# Tuning a nanobody against ribosome-binding factor A

The target, bacterial ribosome-binding factor A: MSIKHERLEGTILKEVSEILSTVIKNPKYGFVTVTDVQVTRDISFANIYVSFLNTKDVKSQDRLEELKRVKGVVRGELAKRLKIRKVPELIFKIDDSIDKGNRIEEILEDLKKTKE

The starting binder, a nanobody: EVQLVESGGGLVEAGGSLRLSCVASGLTSGLKHMAWFRQVPGQEREFVSHIIWIIGSTYYADSVKGRFTISRDNAKNAMYLQMNELKPDDTAVYYCAAVNRRKSPLNSPEAYAFWGQGTQVTVSS

The two are predicted to dock like this:
């Protein structure tokens, strides 16, 4: 990846983080952290990895679906801030990198695979 | 392309404090993630703390939450680890780690491309 491409990913990470935390104030999302941004080489898509804090009672997947519903608003705000010719489509994904290792449900799913 | 240099390790009594520093140099404009790991001889490197470089969001291993604080200084390209209420179990070599683009979970050593040489922290009882 070029240095310019990596700088774009960093800029998008910063701007989307600000947009999610200050412009979109929906309590359904709780506390949302953008943990990484990966943009395709042709800048057609940006994978926006997110983590949801303090959400034991609400599954991250449900919060992700709510976030997807505001994708257009987030992209519109991003376009205003970036001032670049091509603004990528946003794809929100759950980042579980901090929660790795203690999920019994994940173990059970793996056991189902091995029995087949 | 990125060089990391740790400092601030040393010998301290249990209950004491130390502050570690990690200075990054070289091609640092693309850095997105920095972390602290630690290692006891004969064991694998253990995740301690992580910071999302660009926005300052922080994460901690359960064993250090409430006692350790990770922070950054963008102007100096420096990351810090404030370690309070140190315990003998915190004795280890502490490593600074960094990556521009992650390919693995950020609490895993495999996520990080650049590593420092380490600084020894020894906590006496």
């Amino acid at each position: 990846m070029s240095i310019k491409h990596e700088r774009l990913e960093g800029t998008i990470l910063k701007e989307v983080s600000e947009i999610l935390s200050t412009v979109i104030k929906n309590p359904k999302y709780g506390f949302v952290t953008v943990t990484d941004v990966q943009v395709t080489r042709d800048i057609s898509f940006a994978n926006i990895y997110v983590s949801f804090l303090n959400t034991k009672d609400v599954k991250s997947q449900d919060r992700l679906e709510e976030l997807k519903r505001v994708k257009g608003v987030v992209r519109g705000e991003l376009a205003k801030r970036l001032k670049i010719r091509k603004v990528p489509e946003l794809i929100f994904k759950i980042d579980d990198s901090i929660d790795k290792g203690n999920r019994i449900e994940e173990i059970l799913e793996d056991l189902k695979k091995t029995k087949e | 392309e990125v060089q990391l240099v740790e400092s601030g390790g040393g010998l301290v009594e249990a209950g004491g404090s130390l502050r570690l520093s990690c200075v990054a140099s070289g091609l640092t404009s693309g850095l997105k993630h920095m972390a602290w790991f630690r290692q006891v001889p004969g064991q694998e490197r253990e995740f301690v703390s992580h910071i999302i470089w660009i926005i300052g969001s922080t994460y901690y291993a359960d064993s250090v939450k409430g006692r350790f604080t990770i922070s950054r200084d963008n102007a100096k390209n420096a990351m810090y680890l404030q370690m309070n209420e140190l315990k003998p179990d915190d004795t280890a070599v502490y490593y600074c780690a960094a990556v521009n683009r992650r390919k693995s979970p950020l609490n895993s050593p495999e996520a990080y491309a650049f590593w420092g040489q380490g600084t020894q922290v020894t906590v006496s009882s």

The site spans a target helix bearing Glu6, Glu9 and Leu13, a strand running through Asp36 and Val39, and a loop containing Asp95, Ser97 and Ile98. The binder's CDR1 and CDR3 loops bring positive charges to the acidic residues, while CDR2 supplies hydrophobic contacts. Numbering is sequential along each chain, rather than by an antibody scheme.

Every structure here, and every gain, loss or tie, is computed rather than measured. Each candidate makes one substitution in the working design, the best binder so far.

## Candidate 1: S104G

The binder's Ser104, in CDR3, has no lasting contact with the target. My read on S104G is a large predicted gain in affinity, and it becomes the working design.

Glycine makes no lasting contact either, although the binder's Lys32 now packs against target Glu9. Glycine tolerates unusual backbone angles, so it may let the loop settle more comfortably.

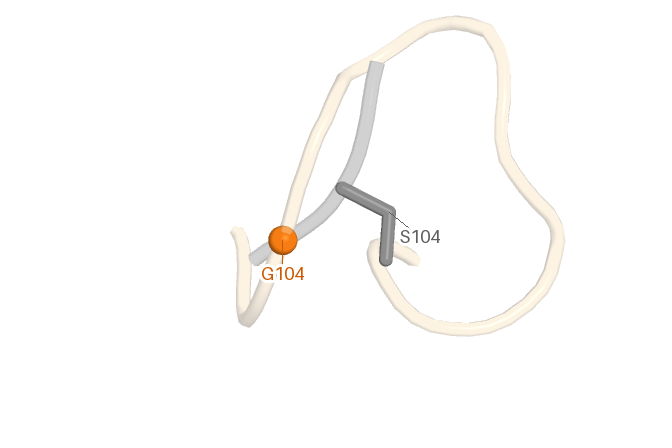
S104G, with the old side chain gray and the new one orange; target residues, blue in these close-ups, are too distant to appear here. These views use one predicted model apiece and draw its polar contacts as dashes; the text goes by what most predictions agree on, which may be fewer bonds.

## Candidate 2: L106I

In CDR3, Leu106 packs against target Ile98 and hydrogen-bonds through its backbone to target Ser97. The L106I variant is likely to bind far less avidly than the working design.

Isoleucine still reaches Ile98, but the hydrogen bond goes, as do the binder's Arg102 salt bridge to target Asp36 and Lys32 packing on target Glu9. Branching next to the backbone may distort the loop.

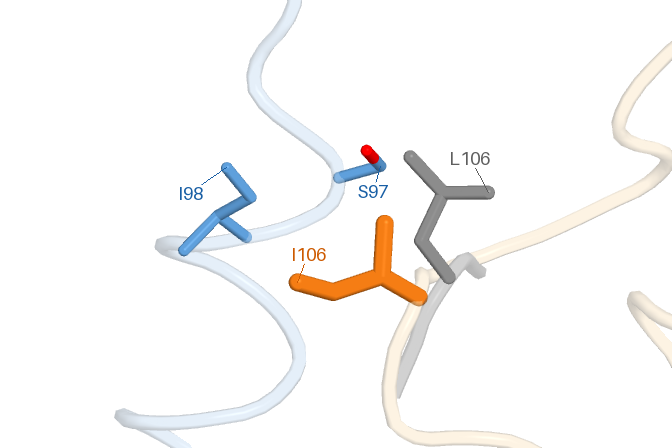
L106I beside target Ser97 and Ile98, with the old binder laid onto the new pose.

## Candidate 3: R101N

Arg101 of CDR3 forms a salt bridge with target Glu9, hydrogen-bonds to the backbone of Val39, and packs against Met1, Glu9 and Gln38. Carrying R101N, the binder forms a weaker predicted interaction.

Asparagine holds none of these partners, probably because it is short and uncharged. The binder's His33 also loses target Asp36, and its Lys32 stops packing on Glu9.

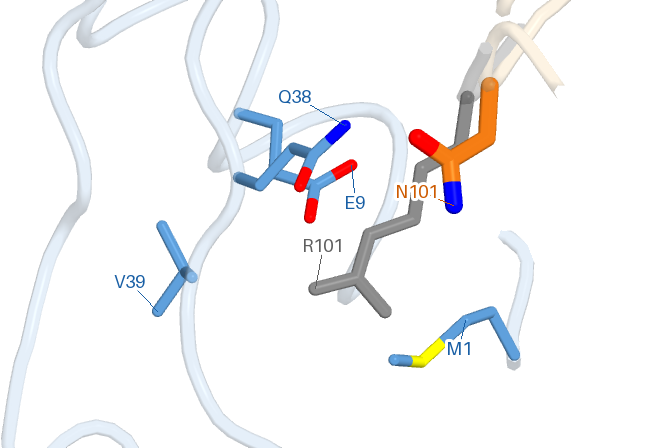
R101N with target Met1, Glu9, Gln38 and Val39.

## Candidate 4: K32R

Lys32 of CDR1 bridges the target's Glu9 and Asp36, packs on Glu9 and Gly10, and hydrogen-bonds to the Val37 backbone. With K32R applied, predicted binding is reduced.

Arginine keeps the salt bridges but loses Gly10 and Val37, and the binder's Ile52 slips off target Leu13. Charge alone seems insufficient: lysine's compact tip probably fits better than a broad guanidinium group.

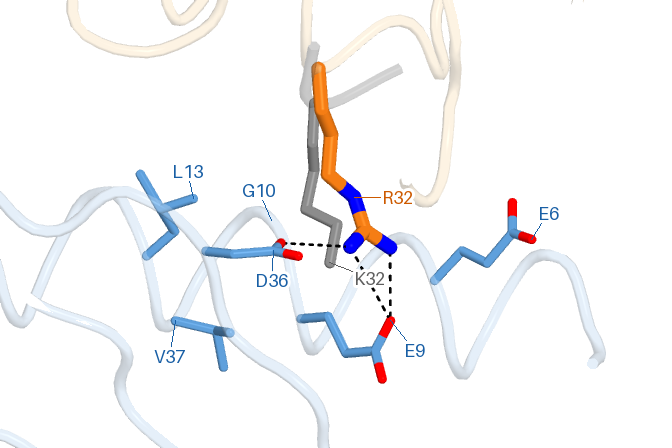
K32R among target Glu6, Glu9, Gly10, Leu13, Asp36 and Val37.

## Candidate 5: R101V

Valine now replaces the binder's Arg101, the partner of target Glu9 and Val39. The predicted outcome of R101V is a large loss of affinity.

The complex can no longer be modelled reliably. Valine offers neither charge nor side-chain hydrogen bonds, which plausibly leaves this polar patch unsatisfied.

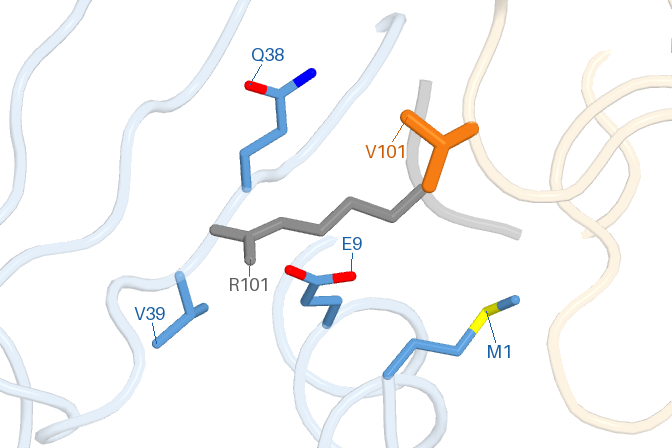
R101V with target Met1, Glu9, Gln38 and Val39.

## Candidate 6: T58W

Thr58 of CDR2 makes no persistent target contact. Given T58W, the binder will likely bind about as before, so threonine stays.

Tryptophan finds no steady partner, and its bulk apparently adds little. The binder's Ile54 gains packing on target Leu13, while its Lys32 loses packing on target Glu9, so that contact alone seems not to decide an outcome.

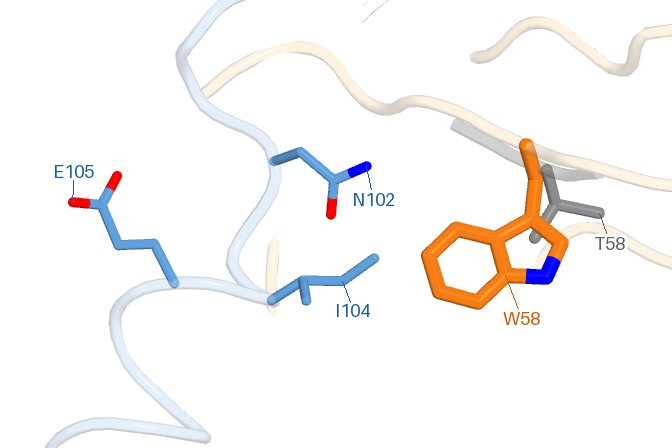
T58W near target Asn102, Ile104 and Glu105.

## Candidate 7: P105T

Pro105 of CDR3 only grazes target Ser97. I read P105T as a probable loss in affinity.

Threonine packs more fully against Ser97, yet the binder's Lys32 and His33 lose their packing on target Glu9 and Asp36, respectively. Proline's rigid ring may matter more for loop shape than for direct contact.

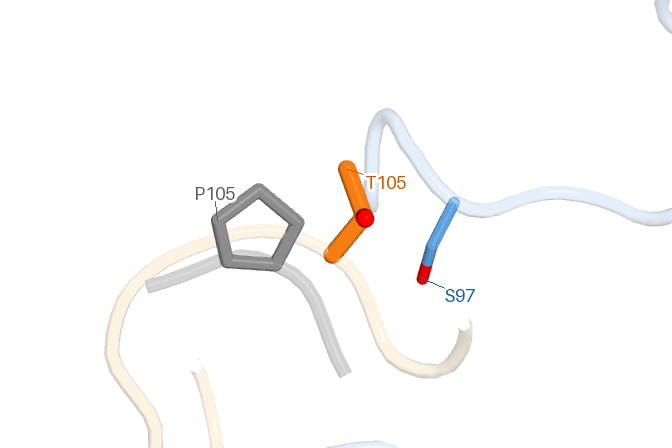
P105T beside target Ser97.

## Candidate 8: L106F

An aromatic ring replaces the binder's Leu106, which meets target Ser97 and Ile98. The L106F variant is expected to bind much less tightly than the working design.

Phenylalanine packs on both, but the binder's hydrogen bonds to Ser97 from position 106 and Asn107 disappear. The Arg102 bridge to target Asp36 and Lys32 packing on target Glu9 go too. As with isoleucine, a different shape seems to displace the loop.

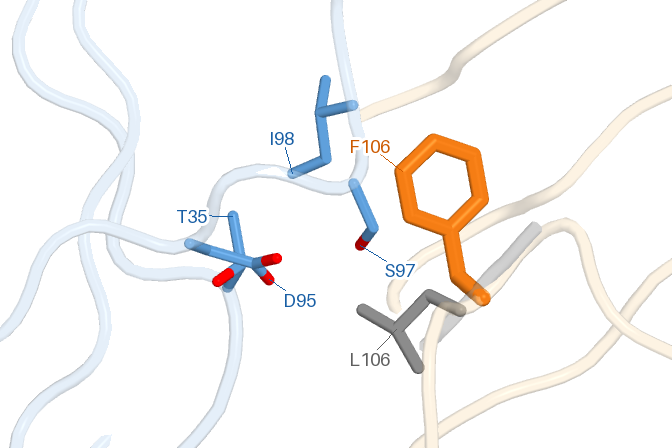
L106F with target Thr35, Asp95, Ser97 and Ile98.

## Candidate 9: R102L

Arg102 of CDR3 forms salt bridges with target Asp36 and Asp95, packs on Asp36 and hydrogen-bonds to Ser97. With R102L, the modelled interaction is far weaker.

No dependable binding pose emerges. Leucine presumably leaves the aspartates facing a hydrophobic group with nothing to balance their charge.

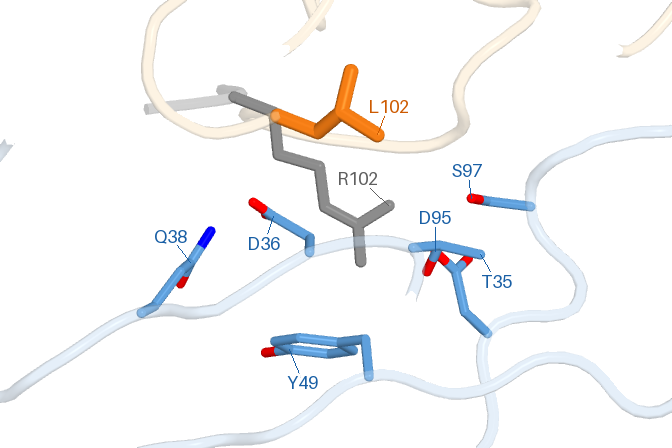
R102L laid onto the earlier design's pose, near target Thr35, Asp36, Gln38, Tyr49, Asp95 and Ser97.

## Candidate 10: H33T

His33 of CDR1 packs against target Asp36 and hydrogen-bonds to it. Once H33T is applied, predicted binding falls sharply.

The binder's placement becomes uncertain. Threonine can form hydrogen bonds, but it is probably too short to stand in for the imidazole ring.

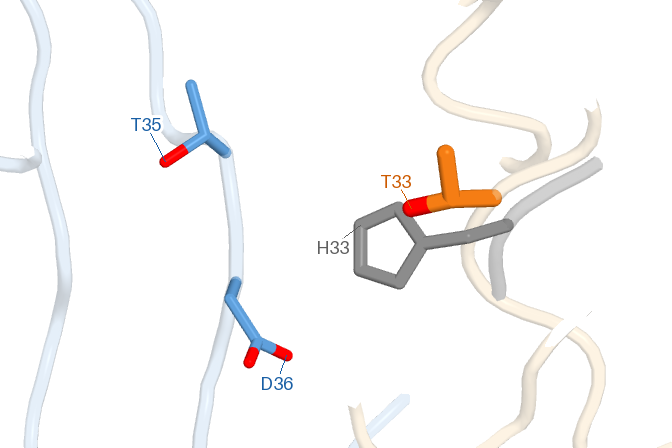
H33T beside target Thr35 and Asp36.

## Candidate 11: G30A

Gly30 of CDR1 has no stable contact with the target. The prediction for G30A is a large gain of affinity, and it joins S104G in the working design.

Alanine packs against Ile3, Glu6 and Arg7 on the target helix, and the binder's Ile54 gains target Leu13. The methyl group likely fills a small gap, and may also steady the loop.

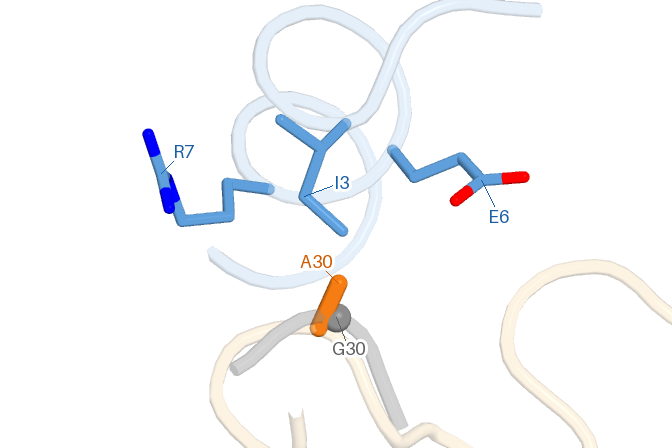
G30A with target Ile3, Glu6 and Arg7.

## Candidate 12: I55T

Ile55 of CDR2 rests on the target's Leu13 and Ser17. With I55T, the binder will likely bind much as it did, and isoleucine is retained.

Threonine just brushes Leu13, Lys14 and Ser17, and the binder's Ile54 loses Leu13. The packing here apparently contributes little.

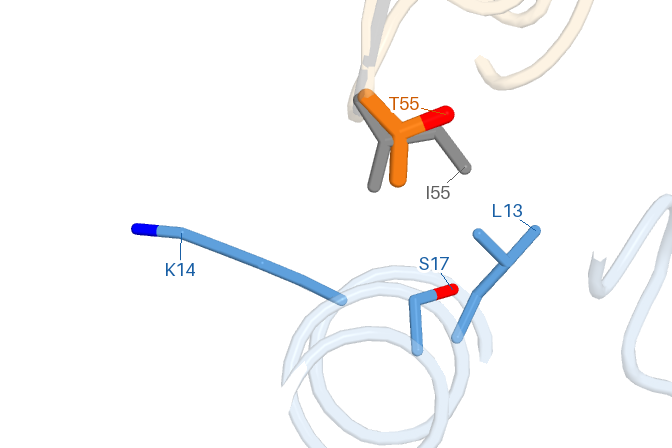
I55T near target Leu13, Lys14 and Ser17, with the old binder laid onto the new pose.

## Candidate 13: I52S

Ile52 of CDR2 packs between the target's Leu13 and Thr35. My read on I52S is a probable gain in affinity, and it is carried forward with S104G and G30A.

Serine makes no lasting target contact, so the contacts do not explain the gain. A smaller side chain might relieve crowding.

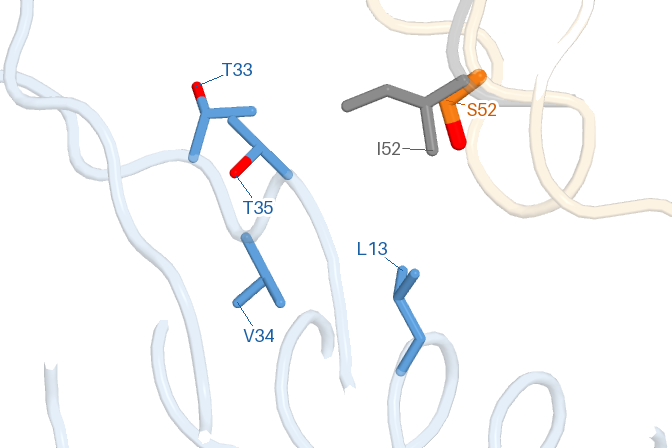
I52S with target Leu13, Thr33, Val34 and Thr35.

## Candidate 14: H50Y

His50 of CDR2 lightly touches target Ile98. The H50Y variant is likely to bind about as well as the working design, which keeps histidine.

Tyrosine skims target Thr35 instead. Trading one marginal contact for another seems to matter little.

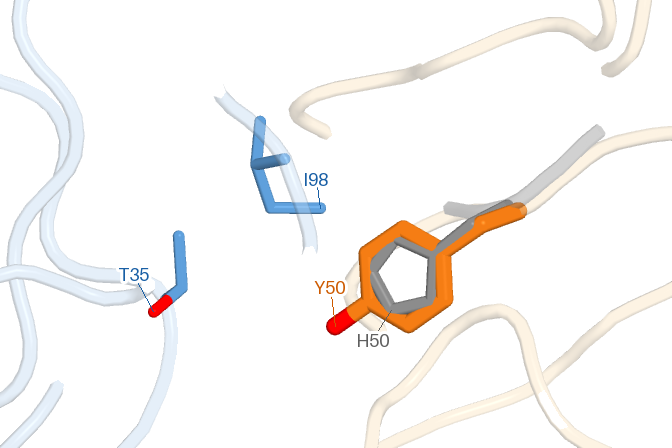
H50Y near target Thr35 and Ile98.

## Candidate 15: L106I

This substitution returns in the updated working design, where the binder's Leu106 holds target Ser97 by a backbone hydrogen bond. Carrying L106I, the binder forms a weaker predicted interaction, though the drop is smaller than before.

Isoleucine packs on target Ile98, and the binder's Arg102 gains a backbone hydrogen bond to target Gln38. The Ser97 bond is lost, as with every replacement of Leu106, suggesting that leucine positions the backbone for it.

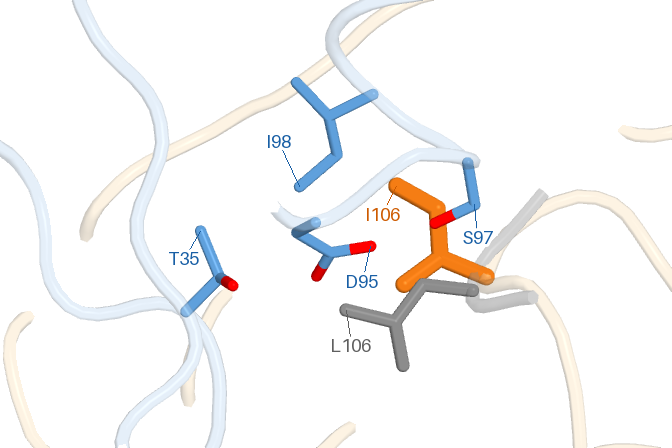
L106I with target Thr35, Asp95, Ser97 and Ile98.

## Candidate 16: R101L

The binder's Arg101 still contacts target Met1, Glu9, Gln38 and Val39. With R101L applied, binding is expected to be greatly reduced.

As with valine, no trustworthy pose is found. Both hydrophobic replacements fare worse than asparagine did, which suggests that packing cannot replace arginine's charged, hydrogen-bonding tip.

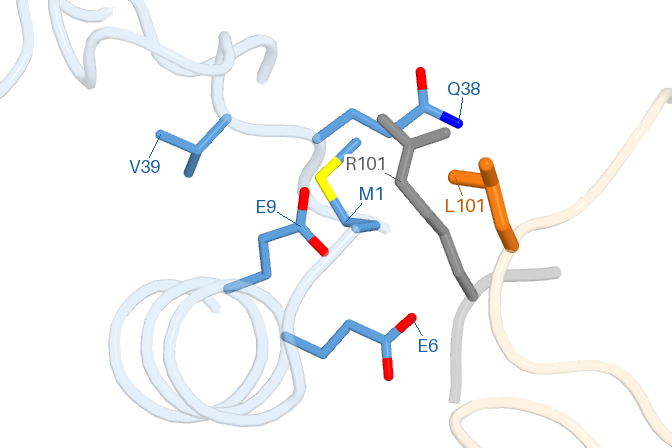
R101L with target Met1, Glu6, Glu9, Gln38 and Val39.

## Candidate 17: K32D

This substitution reverses the charge of the binder's Lys32, which sits between target Glu9 and Asp36. The predicted outcome of K32D is a large loss of affinity.

The model cannot place the binder with confidence. Aspartate probably repels both acidic neighbours, a harsher change than arginine, which kept the salt bridges.

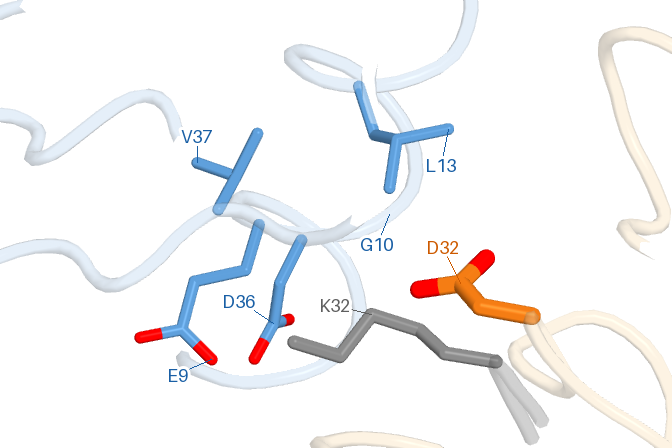
K32D among target Glu9, Gly10, Leu13, Asp36 and Val37.

## The resulting design

The best design is candidate 13, combining G30A, I52S and S104G: EVQLVESGGGLVEAGGSLRLSCVASGLTSALKHMAWFRQVPGQEREFVSHISWIIGSTYYADSVKGRFTISRDNAKNAMYLQMNELKPDDTAVYYCAAVNRRKGPLNSPEAYAFWGQGTQVTVSS

Its interface is modelled with confidence, and it is predicted to bind far better than the starting nanobody.

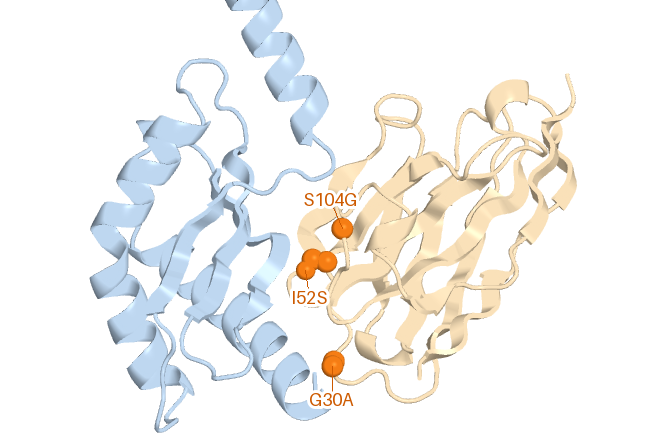
The final complex, with the target pale blue, the binder pale orange and the side chains that differ from the start as orange spheres.

## What this target wants

The predictions favor a positively charged, hydrogen-bonding core on the binder: Lys32 between target Glu9 and Asp36, His33 against Asp36, Arg101 reaching Glu9 and the Val39 backbone, and Arg102 spanning Asp36 and Asp95. Shorter, hydrophobic or acidic replacements in this core are disfavored, and even arginine falls short of Lys32.

Around the core, they favor small residues at particular binder positions: Ala30 against the target helix, Ser52 in CDR2 and Gly104 in CDR3. Pro105 and Leu106 are best kept, apparently to hold the loop against target Ser97. Binder positions 50, 55 and 58 tolerate the substitutions tried but gain nothing from them. Avoid adding bulk or packing at the expense of the salt bridges and backbone hydrogen bonds that appear to anchor this interface.